Student: Which surface does this minibinder cover? The target is a MerR family transcriptional regulator from Trinickia.

Target sequence: MSEALTIGRMAAVLGVSAHTLRYYEQAGLLLPVSRTSAGHRLYARADVEWLRFVMRLKATGMPISRMQAFAALRARGDETAQERLQLLVEHREAVLERLAQLRENLAAIDDKVSHYEALAHDMTKKQSDQRQRDKEQRWNTSAPKQAMGATRGDGTS

Starting binder, 74 residues: MSEFVKNLTPKQREVLDGVIQVMLRWADDPGVSPGDVLELGMADPEEDEKEFYDLLYANFDEVYAEFKRRYAAQ

Predicted starting complex, target first:
Amino acid sequence: MSEALTIGRMAAVLGVSAHTLRYYEQAGLLLPVSRTSAGHRLYARADVEWLRFVMRLKATGMPISRMQAFAALRARGDETAQERLQLLVEHREAVLERLAQLRENLAAIDDKVSHYEALAHDMTKKQSDQRQRDKEQRWNTSAPKQAMGATRGDGTS
Amino acid sequence: MSEFVKNLTPKQREVLDGVIQVMLRWADDPGVSPGDVLELGMADPEEDEKEFYDLLYANFDEVYAEFKRRYAAQ
């Protein structure tokens, strides 16, 4: 059963442009693909899974030189399995380090969120309490000394 | 948009757009320059695109300016 895909179908399956697929091939991230007698590129379905993995390496920040090294080793077959493992272990450690840094930064952001939530709550409560006191003053018909429309006295313009 | 971009045929515009899309996809990798992207596209172009890749290379400043404009707009 044929698993060959045209460049247009391959691009659609992966959610990228045809130019992106040609870039992956020319950059050595994908082996040269078969062509029809008319010269059109044909991709194997196994290339779909491979390029999904390459796209994950890119999304997690692997530099192109490392992705190219990994692809070259893969093209040589199972004899390079240990070398490919080492590249992935090193990448995983780099990703874990970035995750740890991001978690630390998130914790600092969370502290600020908590700070501003408390400040906003306090300001809202002060406004609500003042409105309630204002309503109680009017209800009791006392003539309060407080001015409602204060200029706030700083006089800046 | 530059006069270079405005004067492209629809096919030429499609090729330019595809090249710039690759440039944008790799903009954050310091090992990939916009020039690298264009040169790799020139290595094995579709037969009906070869002369336009030569034109893009000859007008790289315009291509780079358009890349920067689209990068700033995203």
């Amino acid at each position: 059963m044929s698993e060959a895909l045209t460049i247009g179908r391959m691009a659609a399956v992966l959610g990228v442009s045809a130019h992106t697929l040609r870039y992956y091939e020319q950059a050595g991230l994908l082996l040269p693909v078969s062509r029809t007698s008319a010269g059109h590129r044909l991709y194997a379905r196994a290339d779909v899974e491979w390029l999904r993995f390459v796209m994950r390496l890119k999304a997690t920040g692997m530099p192109i030189s490392r992705m190219q090294a990994f692809a070259a080793l893969r093209a040589r077959g199972d004899e390079t399995a240990q070398e490919r493992l080492q590249l992935l272990v090193e990448h995983r450690e780099a990703v874990l380090e970035r995750l740890a840094q991001l978690r630390e930064n998130l914790a600092a952001i969370d502290d600020k969120v908590s700070h501003y939530e408390a400040l906003a709550h306090d300001m809202t409560k002060k406004q609500s309490d003042q409105r309630q006191r204002d309503k109680e003053q009017r209800w009791n018909t006392s003539a309060p000394k407080q001015a409602m429309g204060a200029t706030r006295g700083d006089g800046t313009s | 948009m530059s006069e270079f971009v405005k004067n492209l045929t629809p096919k030429q515009r499609e090729v330019l757009d595809g090249v710039i899309q690759v440039m944008l996809r790799w903009a954050d990798d310091p090992g990939v320059s916009p020039g690298d992207v264009l040169e790799l596209g020139m290595a094995d172009p579709e037969e009906d695109e070869k002369e336009f890749y030569d034109l893009l290379y000859a007008n790289f400043d315009e291509v780079y300016a358009e890349f920067k404009r689209r990068y700033a707009a995203q």

Tutor: It covers a mostly helical patch, where the target's Y23, Y24, L29, I64 and M67 offer nonpolar surface and its R22, R41 and K58 carry positive charge. Every structure and binding outcome here comes from computation rather than measurement.

Student: Does binding survive E14->Q intact?

Tutor: No, it is predicted to weaken. E14, in the binder's second helix, only grazes target H19, and the variant cannot be placed reliably. That faint contact doesn't explain the loss. The starting design remains our reference.

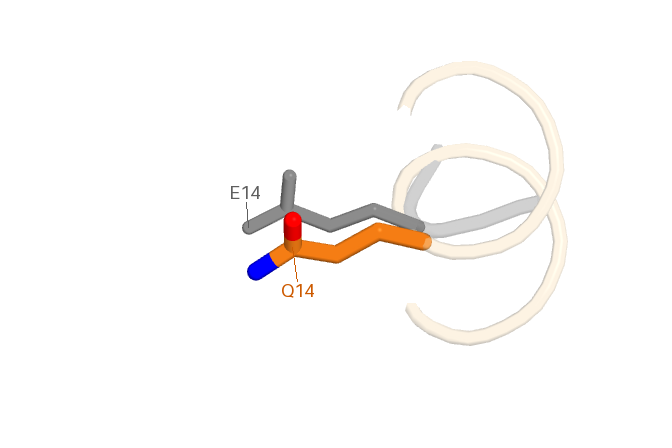
E14->Q laid onto the earlier pose, old side chain gray and new orange, with no target residue (otherwise blue) close enough to draw. In every panel, a dashed line is a polar contact in that particular model; some don't hold up in repeat predictions, and the text doesn't count them.

Student: Could E14->Q + V22->M + D29->M cost the binder some grip?

Tutor: Yes, the modelled grip loosens. In the reference, V22 rests against target H19 and Y23, while loop residue D29 lies against target I64 and hydrogen bonds to its backbone. The variant has no dependable placement, and E14->Q already hurts alone, so neither methionine can be singled out.

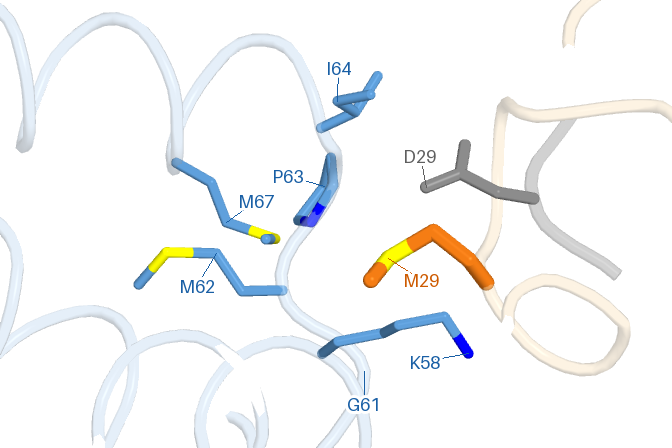
D29->M, with target K58, G61, M62, P63, I64 and M67.

Student: Would ordering G18->T give me a better binder?

Tutor: No, a worse one is predicted. G18, in the second helix, just brushes target H19. A branched side chain may crowd that spot, but the variant's placement is too uncertain to tell.

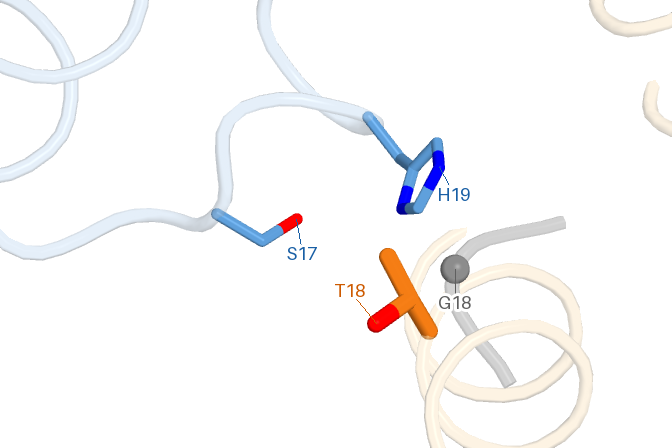
G18->T, with target S17 and H19.

Student: Does binding come through W26->S intact?

Tutor: No, computed binding weakens. From the second helix, W26 nestles among target Y23, Y24, L29, K58, I64 and M67. With serine, no convincing complex emerges, probably because a small polar group cannot fill that largely nonpolar pocket.

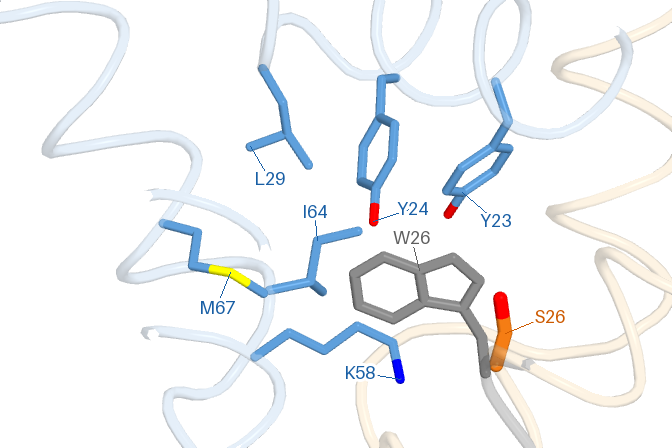
W26->S laid onto the earlier pose, with target Y23, Y24, L29, K58, I64 and M67.

Student: Could R25->D loosen the binder's hold?

Tutor: No, the predicted hold tightens greatly. R25, also in the second helix, lies against target T20 but puts positive charge near target K58. Aspartate keeps the backbone hydrogen bond to K58 and presumably relieves the repulsion. The gain comes although binder Q21 loses its hydrogen bond to target S17. This becomes the reference.

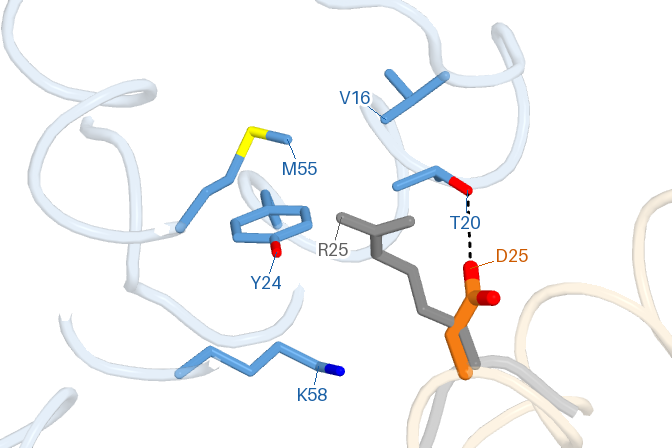
R25->D, with target V16, T20, Y24, M55 and K58.

Student: Would adding W26->F give me a better binder than I have now?

Tutor: No, it is expected to be worse. Phenylalanine still meets target Y23, Y24 and K58 but loses L29, I64 and M67. Although binder V22 picks up target T20, the smaller ring seems to leave the pocket underfilled.

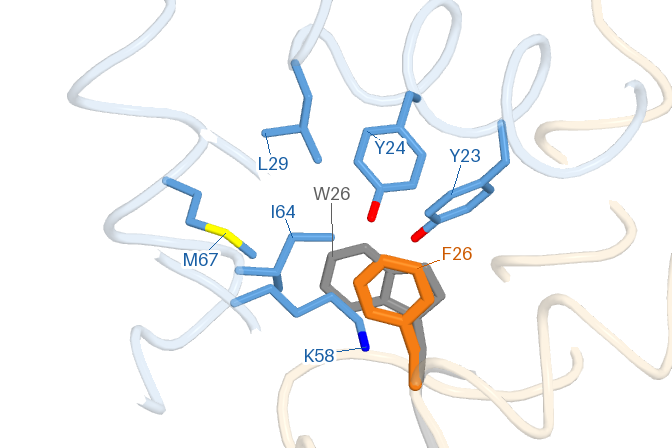
W26->F, with target Y23, Y24, L29, K58, I64 and M67.

Student: Does binding survive E46->F?

Tutor: Yes, it is predicted to stay about the same. This loop position trades a salt bridge with target R41 for packing against target I7, A18, H19 and R22. Binder D44 and E49 also gain hydrogen bonds to target Q26 and H19, respectively. Gains and losses apparently cancel, and the reference keeps E46.

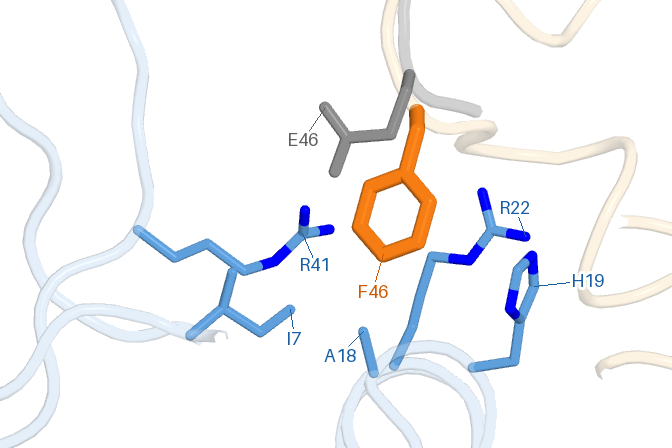
E46->F, with target I7, A18, H19, R22 and R41.

Student: Could E46->K cost some grip?

Tutor: Yes, the computed grip loosens. The salt bridge to target R41 disappears, and lysine only skims target R22. Unlike phenylalanine, it offers little packing in return, and its positive charge probably sits poorly near those arginines.

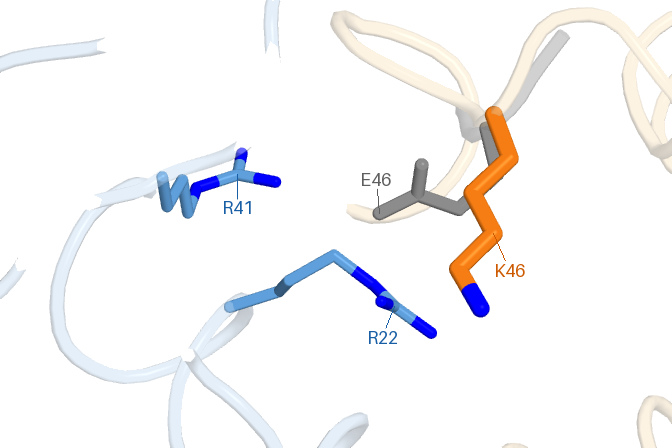
E46->K, with target R22 and R41.

Student: Would ordering F52->A get me a better binder?

Tutor: Yes, a better one is predicted. Neither residue at this fourth-helix position keeps consistent contact with the target, and neighbouring Y53 loses a hydrogen bond to target R22, so the contacts don't explain the gain. The reference now carries R25->D + F52->A.

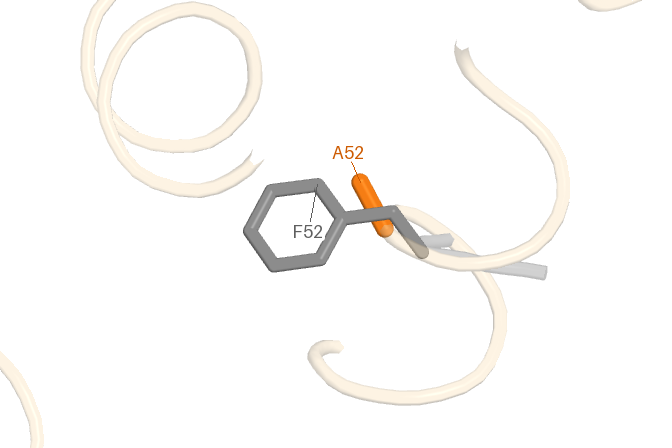
F52->A, with no target residue near enough to draw.

Student: Is binding intact after D25->N?

Tutor: No, modelled binding weakens. In the current reference, D25 has a hydrogen bond to target T20 and a backbone hydrogen bond to target K58. Asparagine keeps both and is nearly the same shape, which suggests that aspartate's negative charge helps near K58.

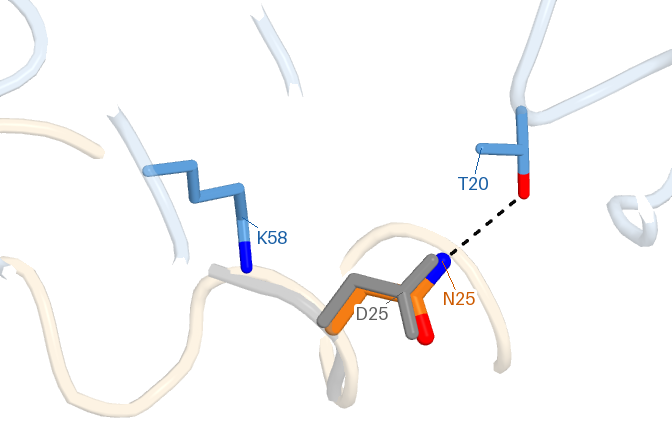
D25->N, with target T20 and K58.

Student: Could W26->F cost this newer reference some grip?

Tutor: Yes, the predicted grip loosens again. In this round phenylalanine reaches target I64 as well as Y23, Y24 and K58, but still misses L29 and M67. Binder V22 gains packing with target T20, and binder E49 a hydrogen bond to target H19, while D25 loses its bond to T20. Tryptophan's larger ring again seems the better fit.

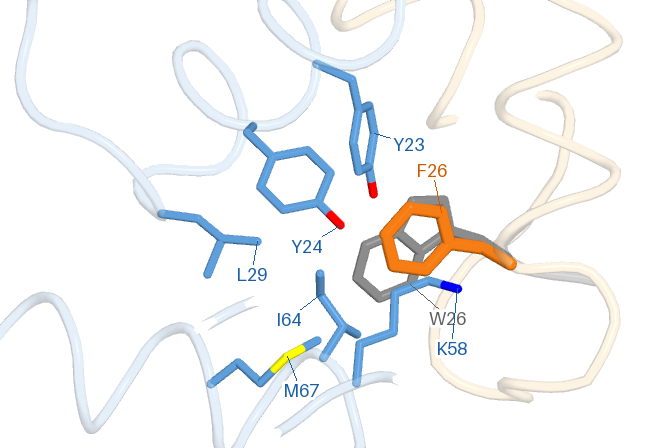
W26->F, among target Y23, Y24, L29, K58, I64 and M67.

Student: Would I get a better binder with V22->L?

Tutor: No, a worse one is expected. Leucine adds target T20 to valine's contacts with H19 and Y23, and binder V19 and A43 gain contacts too. However, binder D25 loses its hydrogen bond to target T20, and E46 its salt bridge with target R41. The extra bulk may shift the binder at the expense of those polar pairings.

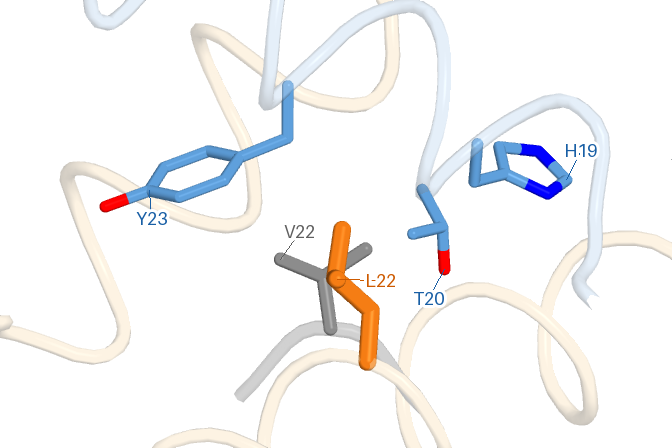
V22->L, with target H19, T20 and Y23.

Student: Does binding survive D29->W + G31->I + D44->Q intact?

Tutor: No, it is predicted to weaken sharply, leaving no trustworthy bound arrangement. All three are loop positions. In the reference, D29 hydrogen bonds to the backbone of target I64, G31 grazes that same residue, and D44 forms salt bridges with target R35 and R41. Crowding and lost polar bonds are both plausible causes, but this round cannot separate them.

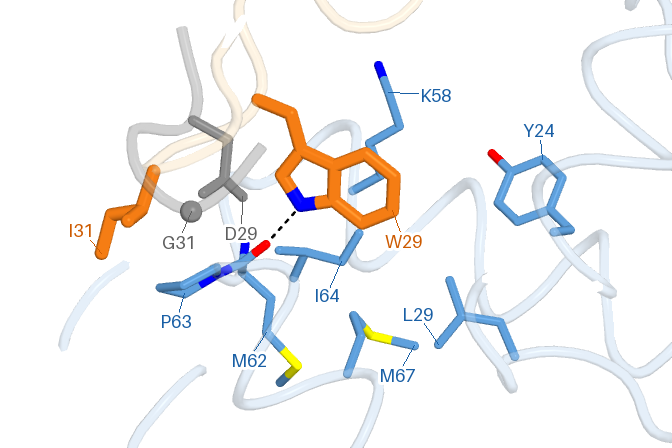
D29->W + G31->I, with target Y24, L29, K58, M62, P63, I64 and M67.

Student: Could D29->L + G31->M + Y53->R cost the binder some of its hold?

Tutor: Yes, the modelled hold loosens greatly, and the binder's position becomes uncertain. Leucine's side chain cannot replace the hydrogen bond from D29 to target I64, and methionine adds bulk where glycine had none. Y53, in the fourth helix, only brushes target H19 in the reference. Suspicion again falls on the loop beside I64, though no change is isolated.

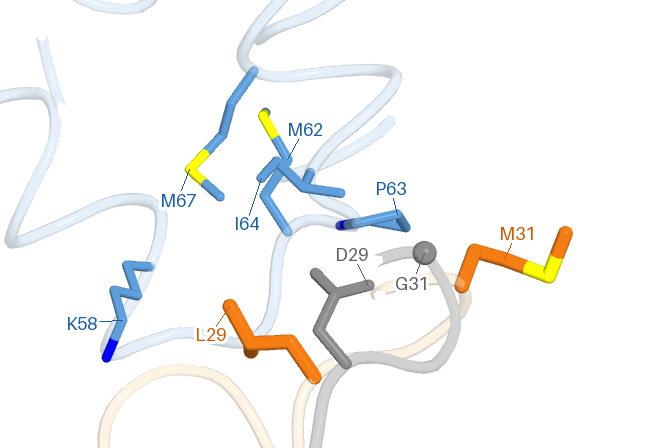
D29->L + G31->M, with target K58, M62, P63, I64 and M67.

Student: Would ordering V15->Q give me a better binder?

Tutor: No, the prediction is a worse one. This second-helix position goes from a glancing contact with target H19 to a hydrogen bond, but binder D25 loses its bond to target T20. The new bond apparently doesn't repay the cost, and the reference stands.

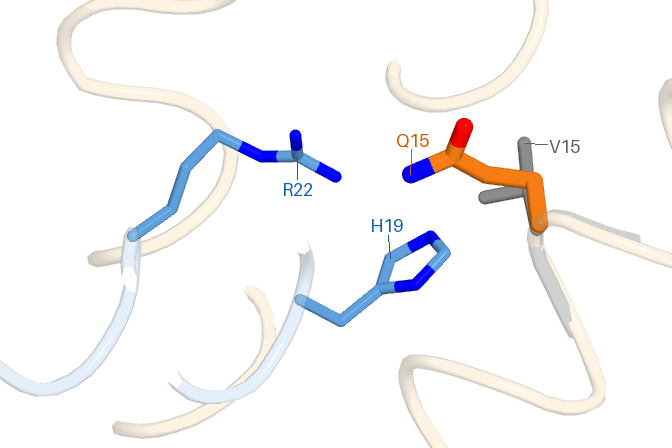
V15->Q, with target H19 and R22.

Student: Does binding survive D25->H + G41->L + D44->E intact?

Tutor: Yes, and it is predicted to improve. Histidine gives up the hydrogen bond to target T20, but lies against T20, Y24 and K58, hydrogen bonds to Y24 and keeps the backbone bond to K58. In the binder's third helix, G41 hardly reaches target Q26, whereas leucine settles against target R22 and Y23. E44 leans on target Q26, giving up the salt bridges to R35 and R41. Binder V22 also gains target T20. Broader packing may outweigh the lost bridges, but the credit belongs to the set, and all three changes are kept.

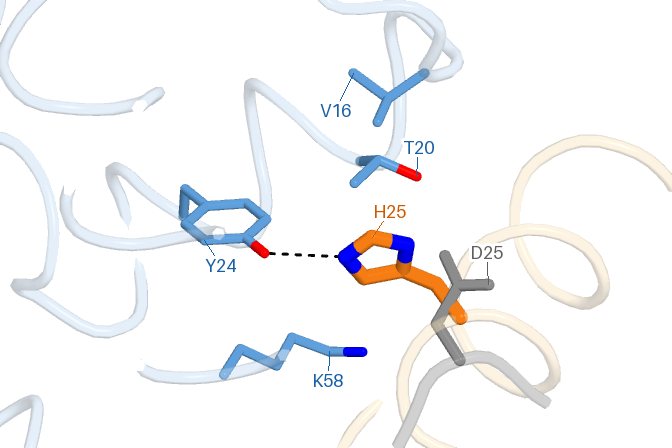
D25->H, with target V16, T20, Y24 and K58.

Student: Which design is best overall?

Tutor: The one carrying R25->H + G41->L + D44->E + F52->A relative to the start. It is predicted to bind far better, and its interface is modelled with confidence.

Final sequence: MSEFVKNLTPKQREVLDGVIQVMLHWADDPGVSPGDVLELLMAEPEEDEKEAYDLLYANFDEVYAEFKRRYAAQ

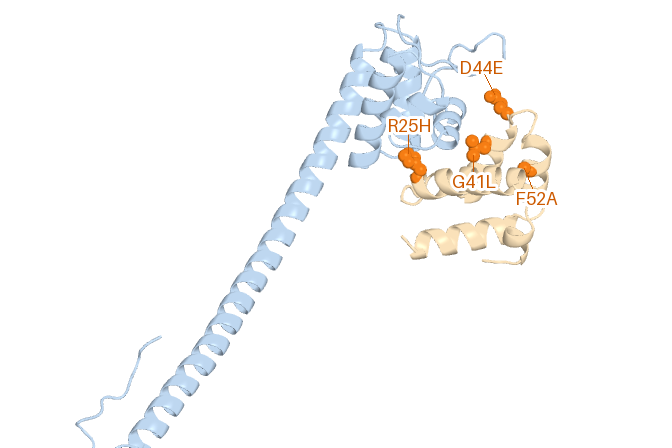
The whole final complex, target pale blue and binder pale orange, with side chains that differ from the start as orange spheres.

Student: So what does this target want from a binder?

Tutor: The predictions favor tryptophan at binder position 26, filling the pocket between the target's two tyrosines and its L29, I64 and M67. Nonpolar side chains surround it in the best design: V22, V37, L40 and L41 cover target Y23, and V32 meets target I64. At position 25, beside target K58, aspartate beats arginine and asparagine, while histidine does well in company with L41 and E44.

Polar contacts complete the modelled interface. Binder Q21 bonds to target S17, D29 to the backbone of target I64, and Y53 to target R22, while the acidic E46 and E49 pair with target R41 and R22. Phenylalanine is tolerated at 46, and alanine is favored over phenylalanine at 52 for reasons the contacts don't reveal.

The predictions argue against positive charge at binder positions 25 and 46, smaller residues at 26, leucine at 22, threonine at 18 and glutamine at 14 or 15. Bulky replacements at 29 and 31 also look risky, though that evidence comes only from combined changes.